# Antibody replacements against LOB domain-containing protein 23

The target was LOB domain-containing protein 23 from Arabidopsis thaliana.

Target sequence: MNPKRCAACKYLRRRCPKDCVFSPYFPPNDPQKFACVHRIYGAGNVSKMLQQLPDQTRAEAVESLCFEAKCRVDDPVYGCVGIIHLLKTQIQKTQNELAKTQAEIAVAQTKLSQTHISDFM

Starting antibody Fv, numbered sequentially along each chain: VH: EVQLVQSGAEVKKPGSSVKVSCKASGGTFRSYAYSWVRQAPGQGLEWMGVILLKYGFTNYAQKFQGRVTITADESTSTAYMELSSLRSEDTAVYYCARGLYPGSAHGSGYWGQGTLVTVSS VL: NFMLTQPHSVSESPGKTVTISCTRSSGSIGDTPVQWYQQRPGSAPTTVIYENNKRPSGVPDRFSGSIDSSSNSASLTISGLKTEDEADYYCQSFDLSLYIRVFGGGTKLTVL

Predicted starting complex, target first:
């Protein structure tokens, strides 16, 4: 991995401290991961929260914060709730179109059966 | 600066279709929501629908479902609204409007100049 | 979905203060942000308040917005009225579950 600085310390333009709390979760190859989290929550707040968590839960907490932050960058008013409702609307519309297409296929198949019965094995 | 420039006025016969364009400048076209709002003579504002290219998302007011199609061309930074089966009560000024934030459709920050569509026999 | 109800017209003298109400029929006014648009005759709308009480750049601070949970309404308040404030005003909210915008019917402000 990067031997010098994690993405967090690169972004903050500082040397990684001893036992950097960010280093395991913000590798230098994904600078946008930290940029979003810092923009929404702030590096100090994230550092404090991670230090209060057991080591084994920190990776999952970081992934949750990154997801929440990205959603809030994309929808500042609703965050992930807004994205969820947009996706629910898309799913419902797609399901309705599928049902409509399936019904149109069924009608067409009935008409073909009424016209040509001989084409079956 | 952000500008929304719409196509010119149109006179249409009942039963035909109209397609109004809205060319956007300023900002990243695919990141914003583009809504269409109409206003009949002497009447209030009526929301028709929205497109958000980033998510491949469109949604329409129930009143216009089945008659309105909102599309966009990213290469020309242009949104379109097409209204079919025109009636005299579709005579109105049609506005495009851009969302306040990337990814958000909850309100408008910028408005086009409007396009008068007159439907007469 | 819900409706937003505005008075048809309001009037007030120059220099005075006017408040235009926007009442939500079902659900809470606080569930989604409210925008206010100004439309002068023959012109496109412009945004004067967004997210309940925020002003876009260039909008005078005599324009203010608020919400009131007890009456389930939003309000646009214009202090120090000027003749140039004579316009139609629309409130707008959002139905998140249907992903649609809802406009009020509009209020004609006359500055006498």
């Amino acid at each position: 991995m990067n031997p010098k600085r994690c993405a967090a310390c690169k972004y903050l333009r500082r040397r990684c401290p001893k036992d950097c709390v960010f280093s395991p979760y913000f590798p230098p190859n994904d600078p946008q991961k930290f940029a979003c989290v810092h923009r929404i929550y702030g590096a100090g707040n994230v550092s404090k929260m991670l230090q209060q968590l057991p080591d084994q839960t920190r990776a999952e907490a970081v992934e949750s914060l990154c997801f929440e932050a990205k959603c809030r960058v994309d929808d500042p008013v609703y965050g992930c709730v807004g994205i969820i409702h947009l996706l629910k609307t898309q799913i419902q519309k797609t399901q309705n179109e599928l049902a409509k297409t399936q019904a149109e296929i069924a009608v067409a198949q009935t008409k073909l059966s009424q016209t040509h019965i001989s084409d079956f094995m | 600066e952000v500008q929304l420039v719409q196509s010119g006025a149109e006179v249409k016969k009942p039963g035909s279709s109209v397609k109004v364009s809205c060319k956007a400048s300023g900002g990243t076209f695919r990141s914003y929501a583009y809504s269409w709002v109409r206003q009949a003579p002497g009447q209030g504002l009526e929301w028709m629908g929205v497109i958000l290219l980033k998510y491949g998302f469109t949604n329409y007011a129930q009143k216009f479902q089945g008659r309105v199609t909102i599309t966009a061309d990213e290469s020309t930074s242009t949104a379109y609204m097409e209204l079919s089966s025109l009636r005299s009560e579709d005579t109105a000024v049609y506005y495009c409007a851009r969302g306040l934030y990337p990814g958000s459709a909850h309100g408008s920050g910028y408005w086009g100049q409007g396009t008068l569509v007159t439907v007469s026999s | 979905n819900f409706m937003l109800t505005q008075p048809h017209s309001v009037s007030e003298s120059p220099g005075k203060t006017v408040t235009i109400s926007c009442t939500r029929s079902s659900g809470s006014i606080g569930d989604t942000p409210v925008q206010w648009y100004q439309q002068r005759p023959g012109s496109a709308p412009t945004t004067v308040i967004y997210e309940n009480n925020k002003r876009p750049s260039g909008v005078p601070d005599r324009f203010s917005g608020s919400i009131d949970s007890s009456s389930n309404s939003a309000s646009l308040t214009i202090s120090g009225l000027k003749t140039e404030d004579e316009a139609d005003y629309y409130c707008q909210s959002f139905d998140l579950s249907l992903y649609i915008r809802v406009f009020g019917g509009g209020t004609k402000l006359t500055v006498l």

Nothing was measured in a laboratory: the structures and the effect of every replacement were computed predictions.

## Round 1: light-chain Phe94 to Ile

Light-chain Phe94, in CDR-L3, only grazed target Tyr78, and it was replaced with the smaller, branched Ile. The replacement was predicted to be neutral, so the starting design remained the template, the design on which the next change was made. The variant could not be placed reliably on the target, but the result suggested that the aromatic ring had contributed little.

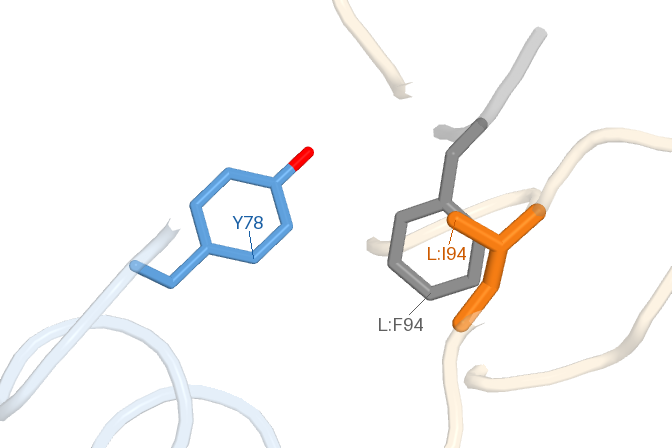
Light-chain Phe94 to Ile near target Tyr78, with the old side chain gray, the new one orange and the target's residues blue. Dashes in these pictures mark polar contacts in a single prediction; the description keeps to bonds found in a majority of the models.

## Round 2: heavy-chain Lys54 to Tyr

Heavy-chain Lys54, in CDR-H2, formed a salt bridge with target Asp74. With Tyr in its place, the design scored below the template, and Lys was kept. There was no dependable structure to inspect. An uncharged ring cannot pair with a carboxylate as Lys does, so the missing charge was a plausible cause.

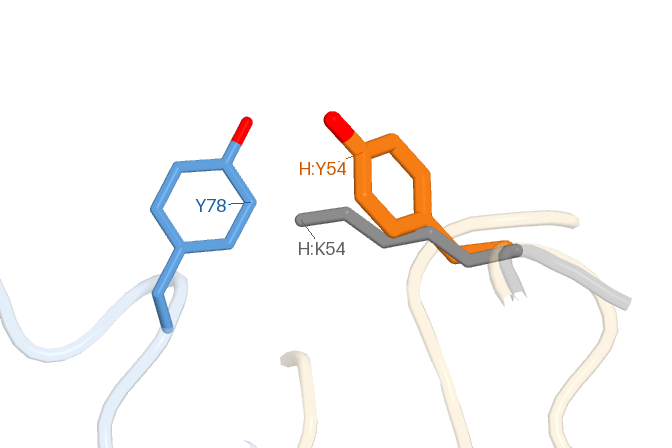
Heavy-chain Lys54 to Tyr with target Tyr78, the old binder superimposed on the new pose.

## Round 3: light-chain Leu96 to Gln

Light-chain Leu96, in CDR-L3, lay against target Tyr78 and His85. Predicted binding was weaker when it became Gln, and the replacement was dropped. The new contacts were uncertain, although a polar amide was probably a poorer partner for those two rings than the nonpolar Leu.

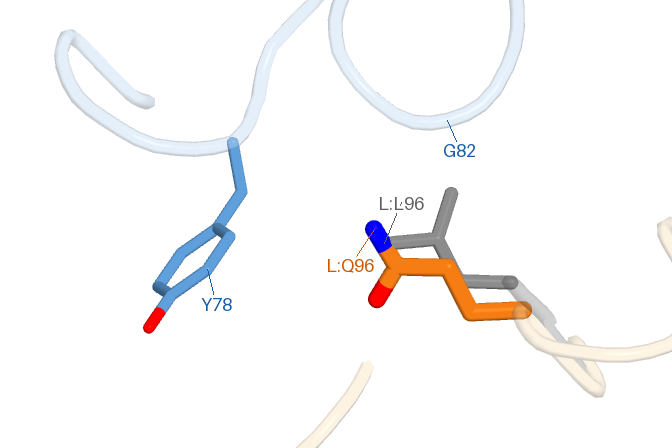
Light-chain Leu96 to Gln with target Tyr78 and Gly82, the old binder overlaid on the new pose.

## Round 4: heavy-chain His106 to Phe

Heavy-chain His106, in CDR-H3, rested on Val77 and Tyr78 in a target loop. Exchanging it for Phe was predicted to be deleterious, so His stayed. The complex was too uncertain to show why. Phe is somewhat larger and lacks the hydrogen-bonding nitrogens of His, and either difference might have mattered.

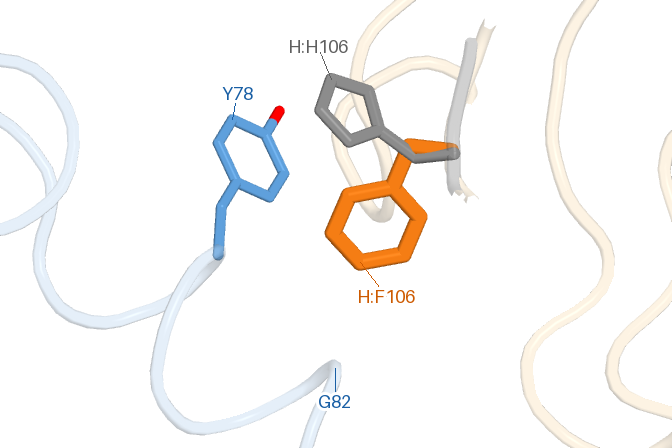
Heavy-chain His106 to Phe with target Tyr78 and Gly82, the old binder fitted onto the new pose.

## Round 5: heavy-chain Gly56 to Asp

Heavy-chain Gly56, in CDR-H2, made a backbone hydrogen bond to target Gln90. Asp added a side chain and a negative charge. This variant scored below the template and was set aside. No trustworthy arrangement of the complex emerged, leaving the drop unexplained.

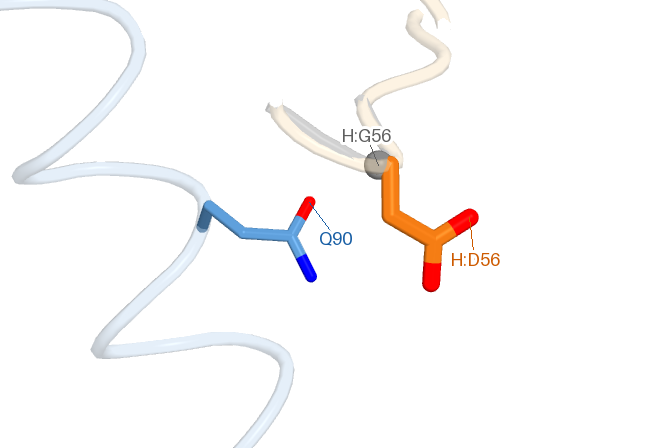
Heavy-chain Gly56 to Asp with target Gln90, the old binder superimposed on the new pose.

## Round 6: light-chain Asn53 to Lys

Light-chain Asn53, in CDR-L2, had no consistent contact with the target. The Lys variant scored about level with the template and was not adopted. Its position on the target was again unclear. That even a peripheral replacement left such doubt suggested that the starting interface was only marginally defined.

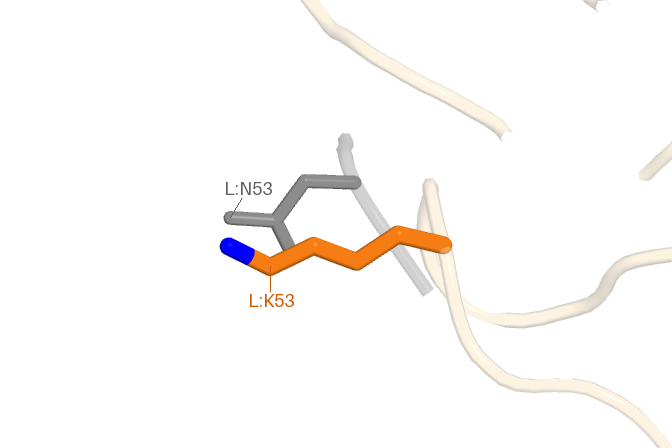
Light-chain Asn53 to Lys, with no target residue near enough to be drawn.

## Round 7: light-chain Thr32 to Ile

Light-chain Thr32, in CDR-L1, touched target Tyr78. Ile preserved the branched shape but traded the hydroxyl for more hydrocarbon. Predicted binding was weaker, and Thr was retained. Extra bulk or lost polarity could have been responsible, but without a reliable structure the two could not be distinguished.

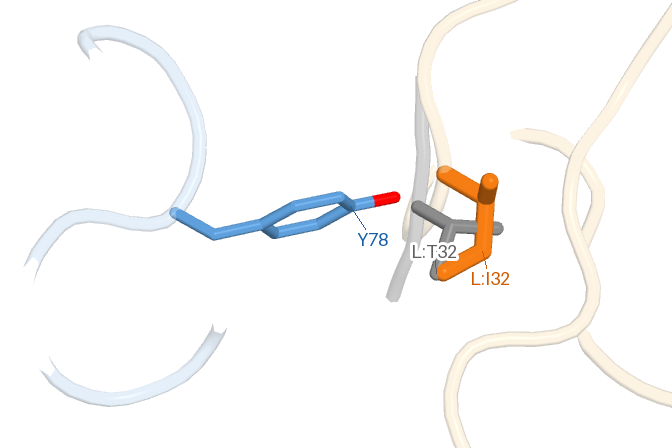
Light-chain Thr32 to Ile, shown with target Tyr78.

## Round 8: heavy-chain Pro102 to Arg

Heavy-chain Pro102, in CDR-H3, made only glancing contact with target Val73, Asp74 and Asp75. With Arg there, the design scored far above the template and became the new one.

Arg102 packed against target Asp74 and formed a salt bridge with it, while heavy-chain Tyr55 lost its hydrogen bond to the same residue. The likely explanation was that a long, positive side chain engaged an acidic patch that Pro had scarcely reached. Releasing the backbone constraint of Pro may also have helped.

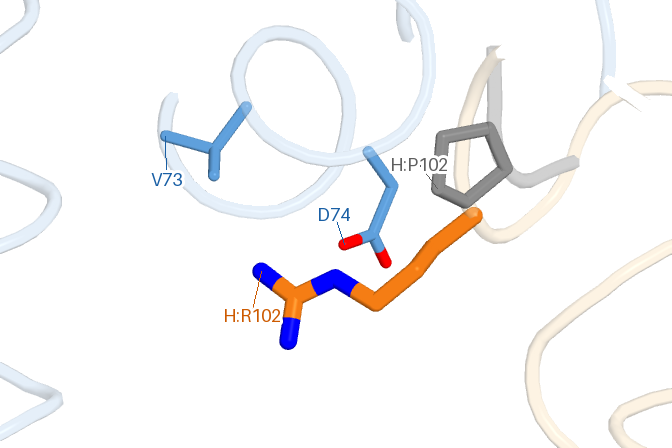
Heavy-chain Pro102 to Arg, shown with target Val73 and Asp74.

## Round 9: heavy-chain Tyr55 to Trp and Gly103 to Asn

Two heavy-chain replacements came together. Tyr55, in CDR-H2, sat against target Ile83 and Leu86 and became Trp; Gly103, in CDR-H3, brushed target Asp75 and became Asn. Predicted binding was stronger, and both entered the template.

Trp55 kept the two hydrophobic contacts and made a backbone hydrogen bond to target Gln90. Asn103 hydrogen-bonded to target Asp74, which lost its salt bridge with heavy-chain Lys54. The broader ring may have covered the nonpolar face of the target helix better, and the amide gave the acidic loop a new partner. This round could not apportion the gain between them.

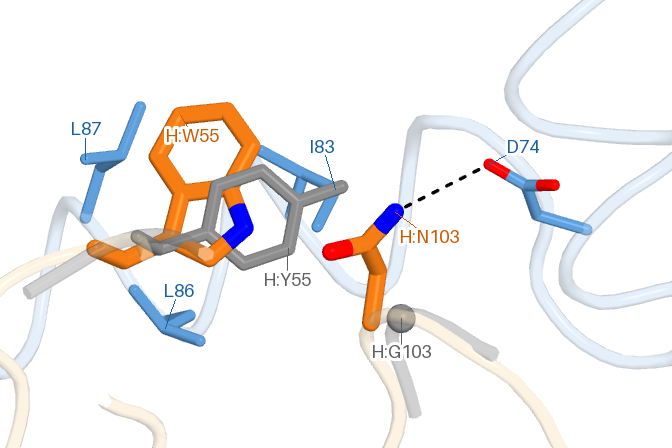
Heavy-chain Tyr55 to Trp and Gly103 to Asn, shown with target Asp74, Ile83, Leu86 and Leu87.

## Round 10: heavy-chain Gly56 to Asp on the updated template

Heavy-chain Gly56, still bonded through its backbone to target Gln90, was again replaced with Asp. This time the replacement was predicted to be neutral, and the template kept Gly.

Asp56 preserved the backbone bond. Heavy-chain Trp55 picked up contacts with target Phe67 and Leu87, while heavy-chain Thr58 lost a hydrogen bond to target Lys93, and these shifts may have offset each other. Evidently the cost of Asp depended on its surroundings; perhaps the better-anchored interface could absorb a change that the original could not.

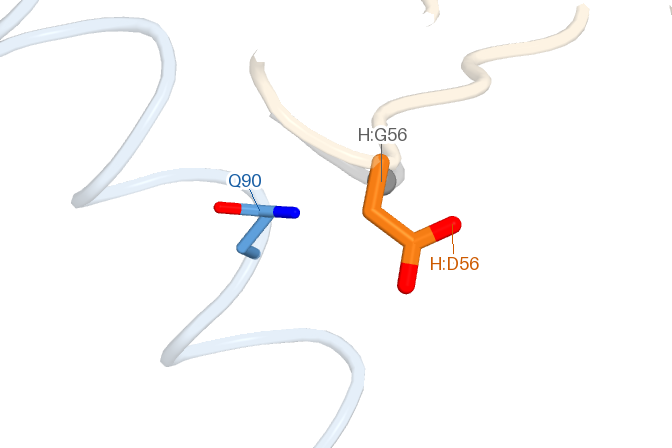
Heavy-chain Gly56 to Asp, shown with target Gln90.

## Round 11: heavy-chain Tyr101 to Arg and light-chain Leu96 to Phe

Heavy-chain Tyr101, in CDR-H3, lay on target Asp75 and Pro76 and was changed to Arg. Light-chain Leu96, against target Tyr78 and His85, was changed to Phe. The pair scored below the template, and neither was carried forward.

Arg101 kept the contact with target Pro76 but not Asp75, and formed no salt bridge. Phe96 retained the old contacts, reached target Val81 and Gly82, and made a backbone hydrogen bond to target His85.

Several heavy-chain contacts also shifted. Trp55 gained target Leu87 but lost its backbone bond to target Gln90, while Thr58 switched its backbone bond from target Lys93 to Gln90. His106 left target Val77, and Arg102 came close to the like charge of target Lys70. These rearrangements may have outweighed the added packing, but neither replacement could be blamed alone.

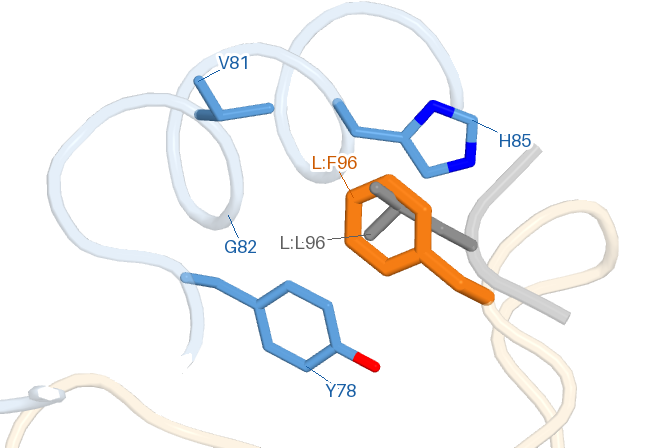
Light-chain Leu96 to Phe, shown with target Tyr78, Val81, Gly82 and His85.

## Round 12: light-chain Pro33 to Ile

Light-chain Pro33, in CDR-L1, nestled against target Val77 and Tyr78. Its replacement with Ile was predicted to be deleterious, and Pro stayed.

Ile33 touched the same two residues, so the local contacts did not explain the result. In the heavy chain, Trp55 gained target Leu87 and Arg102 made a backbone-to-backbone hydrogen bond with target Asp74, but hydrogen bonds from Trp55 to target Gln90 and from Thr58 to target Lys93 disappeared. The rigid Pro ring may have helped seat the whole antibody.

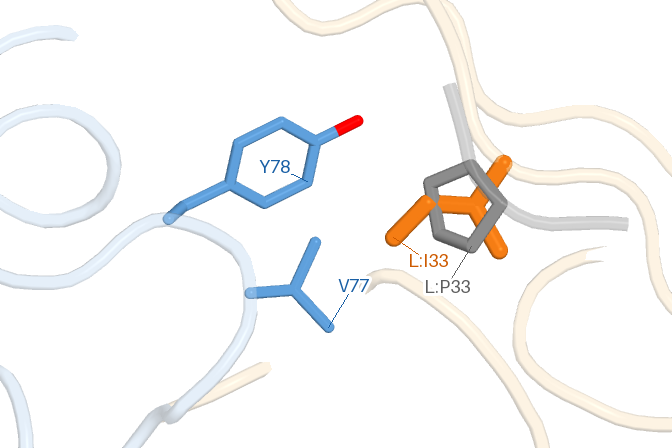
Light-chain Pro33 to Ile, shown with target Val77 and Tyr78.

## Round 13: heavy-chain Asn103 to Gly and light-chain Asn53 to Ser

Heavy-chain Asn103, hydrogen-bonded to target Asp74, was returned to Gly, while light-chain Asn53, still without a regular target partner, became Ser. Predicted binding was weaker, so the template stood.

Gly103 merely skimmed target Asp75. Heavy-chain Lys54 and Arg102 both regained salt bridges with target Asp74 that the template lacked, while heavy-chain Trp55 lost its backbone bond to target Gln90. Since Ser53 also stayed clear of the target, removing Asn103 was the likelier cause, though it was not tested alone. More salt bridges did not guarantee a better prediction.

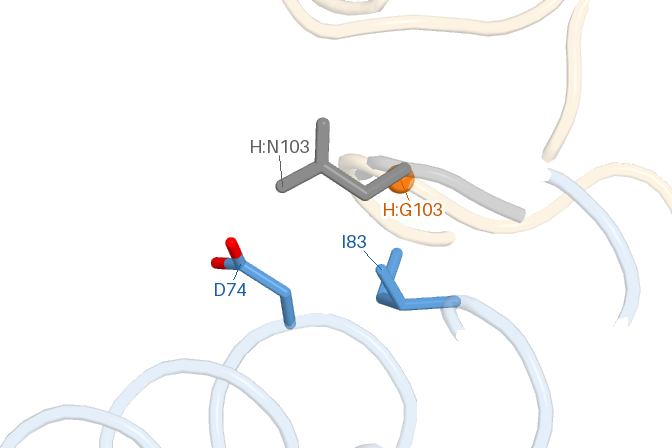
Heavy-chain Asn103 to Gly, shown with target Asp74 and Ile83.

## Round 14: heavy-chain Arg102 to Lys

Heavy-chain Arg102, which in this template leaned on target Asp74 without a salt bridge, was replaced with Lys. The variant scored slightly above the template and took its place.

Lys102 also rested against target Asp74, and heavy-chain Trp55 added a contact with target Leu87. The slimmer side chain may have fitted more easily while keeping the positive charge, but so small a difference supported only a mild preference.

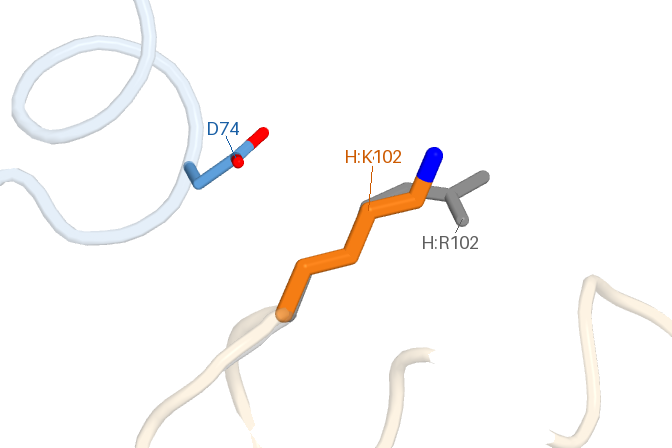
Heavy-chain Arg102 to Lys, shown with target Asp74.

## The final design and what the target favored

The best design came from round 14: VH: EVQLVQSGAEVKKPGSSVKVSCKASGGTFRSYAYSWVRQAPGQGLEWMGVILLKWGFTNYAQKFQGRVTITADESTSTAYMELSSLRSEDTAVYYCARGLYKNSAHGSGYWGQGTLVTVSS VL: NFMLTQPHSVSESPGKTVTISCTRSSGSIGDTPVQWYQQRPGSAPTTVIYENNKRPSGVPDRFSGSIDSSSNSASLTISGLKTEDEADYYCQSFDLSLYIRVFGGGTKLTVL

It carried three heavy-chain replacements: Tyr55 to Trp, Pro102 to Lys and Gly103 to Asn. It scored far above the starting design, and its interface was predicted with moderate confidence.

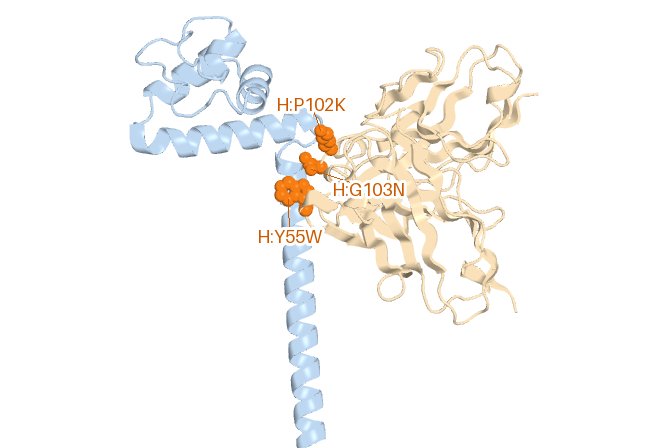
The whole final complex, with the target pale blue, the binder pale orange and the side chains that differ from the start as orange spheres.

Most clearly, the predictions favored a long, positive side chain at heavy-chain position 102, facing target Asp74, probably supported by a hydrogen-bonding Asn at 103. Heavy-chain Tyr101, Ser104 and His106 covered the adjoining target loop from Asp75 to Tyr78, with His106 hydrogen-bonded to Asp75. Light-chain Pro33 met target Val77 and Tyr78, and light-chain Glu51 also touched Val77.

Along the target helix, the favored design used aromatic and nonpolar side chains. Heavy-chain Trp55 covered target Ile83, Leu86 and Leu87, although its benefit was never isolated, and light-chain Leu96 spanned target Tyr78 and His85. Heavy-chain Phe57 and light-chain Tyr99, neither of them varied, packed around target Leu86 and Thr89, while the CDR-H2 backbone bonded to target Gln90 and Lys93.

The predictions argued against Tyr at heavy-chain 54, Phe at heavy-chain 106, Ile at light-chain 32 or 33, Gln at light-chain 96, and heavy-chain Arg101 combined with light-chain Phe96. Asp at heavy-chain 56 was neutral at best. Overall, they favored a well-placed charge and hydrogen bond at target Asp74, with the existing fit around target Val77 and Tyr78 left intact.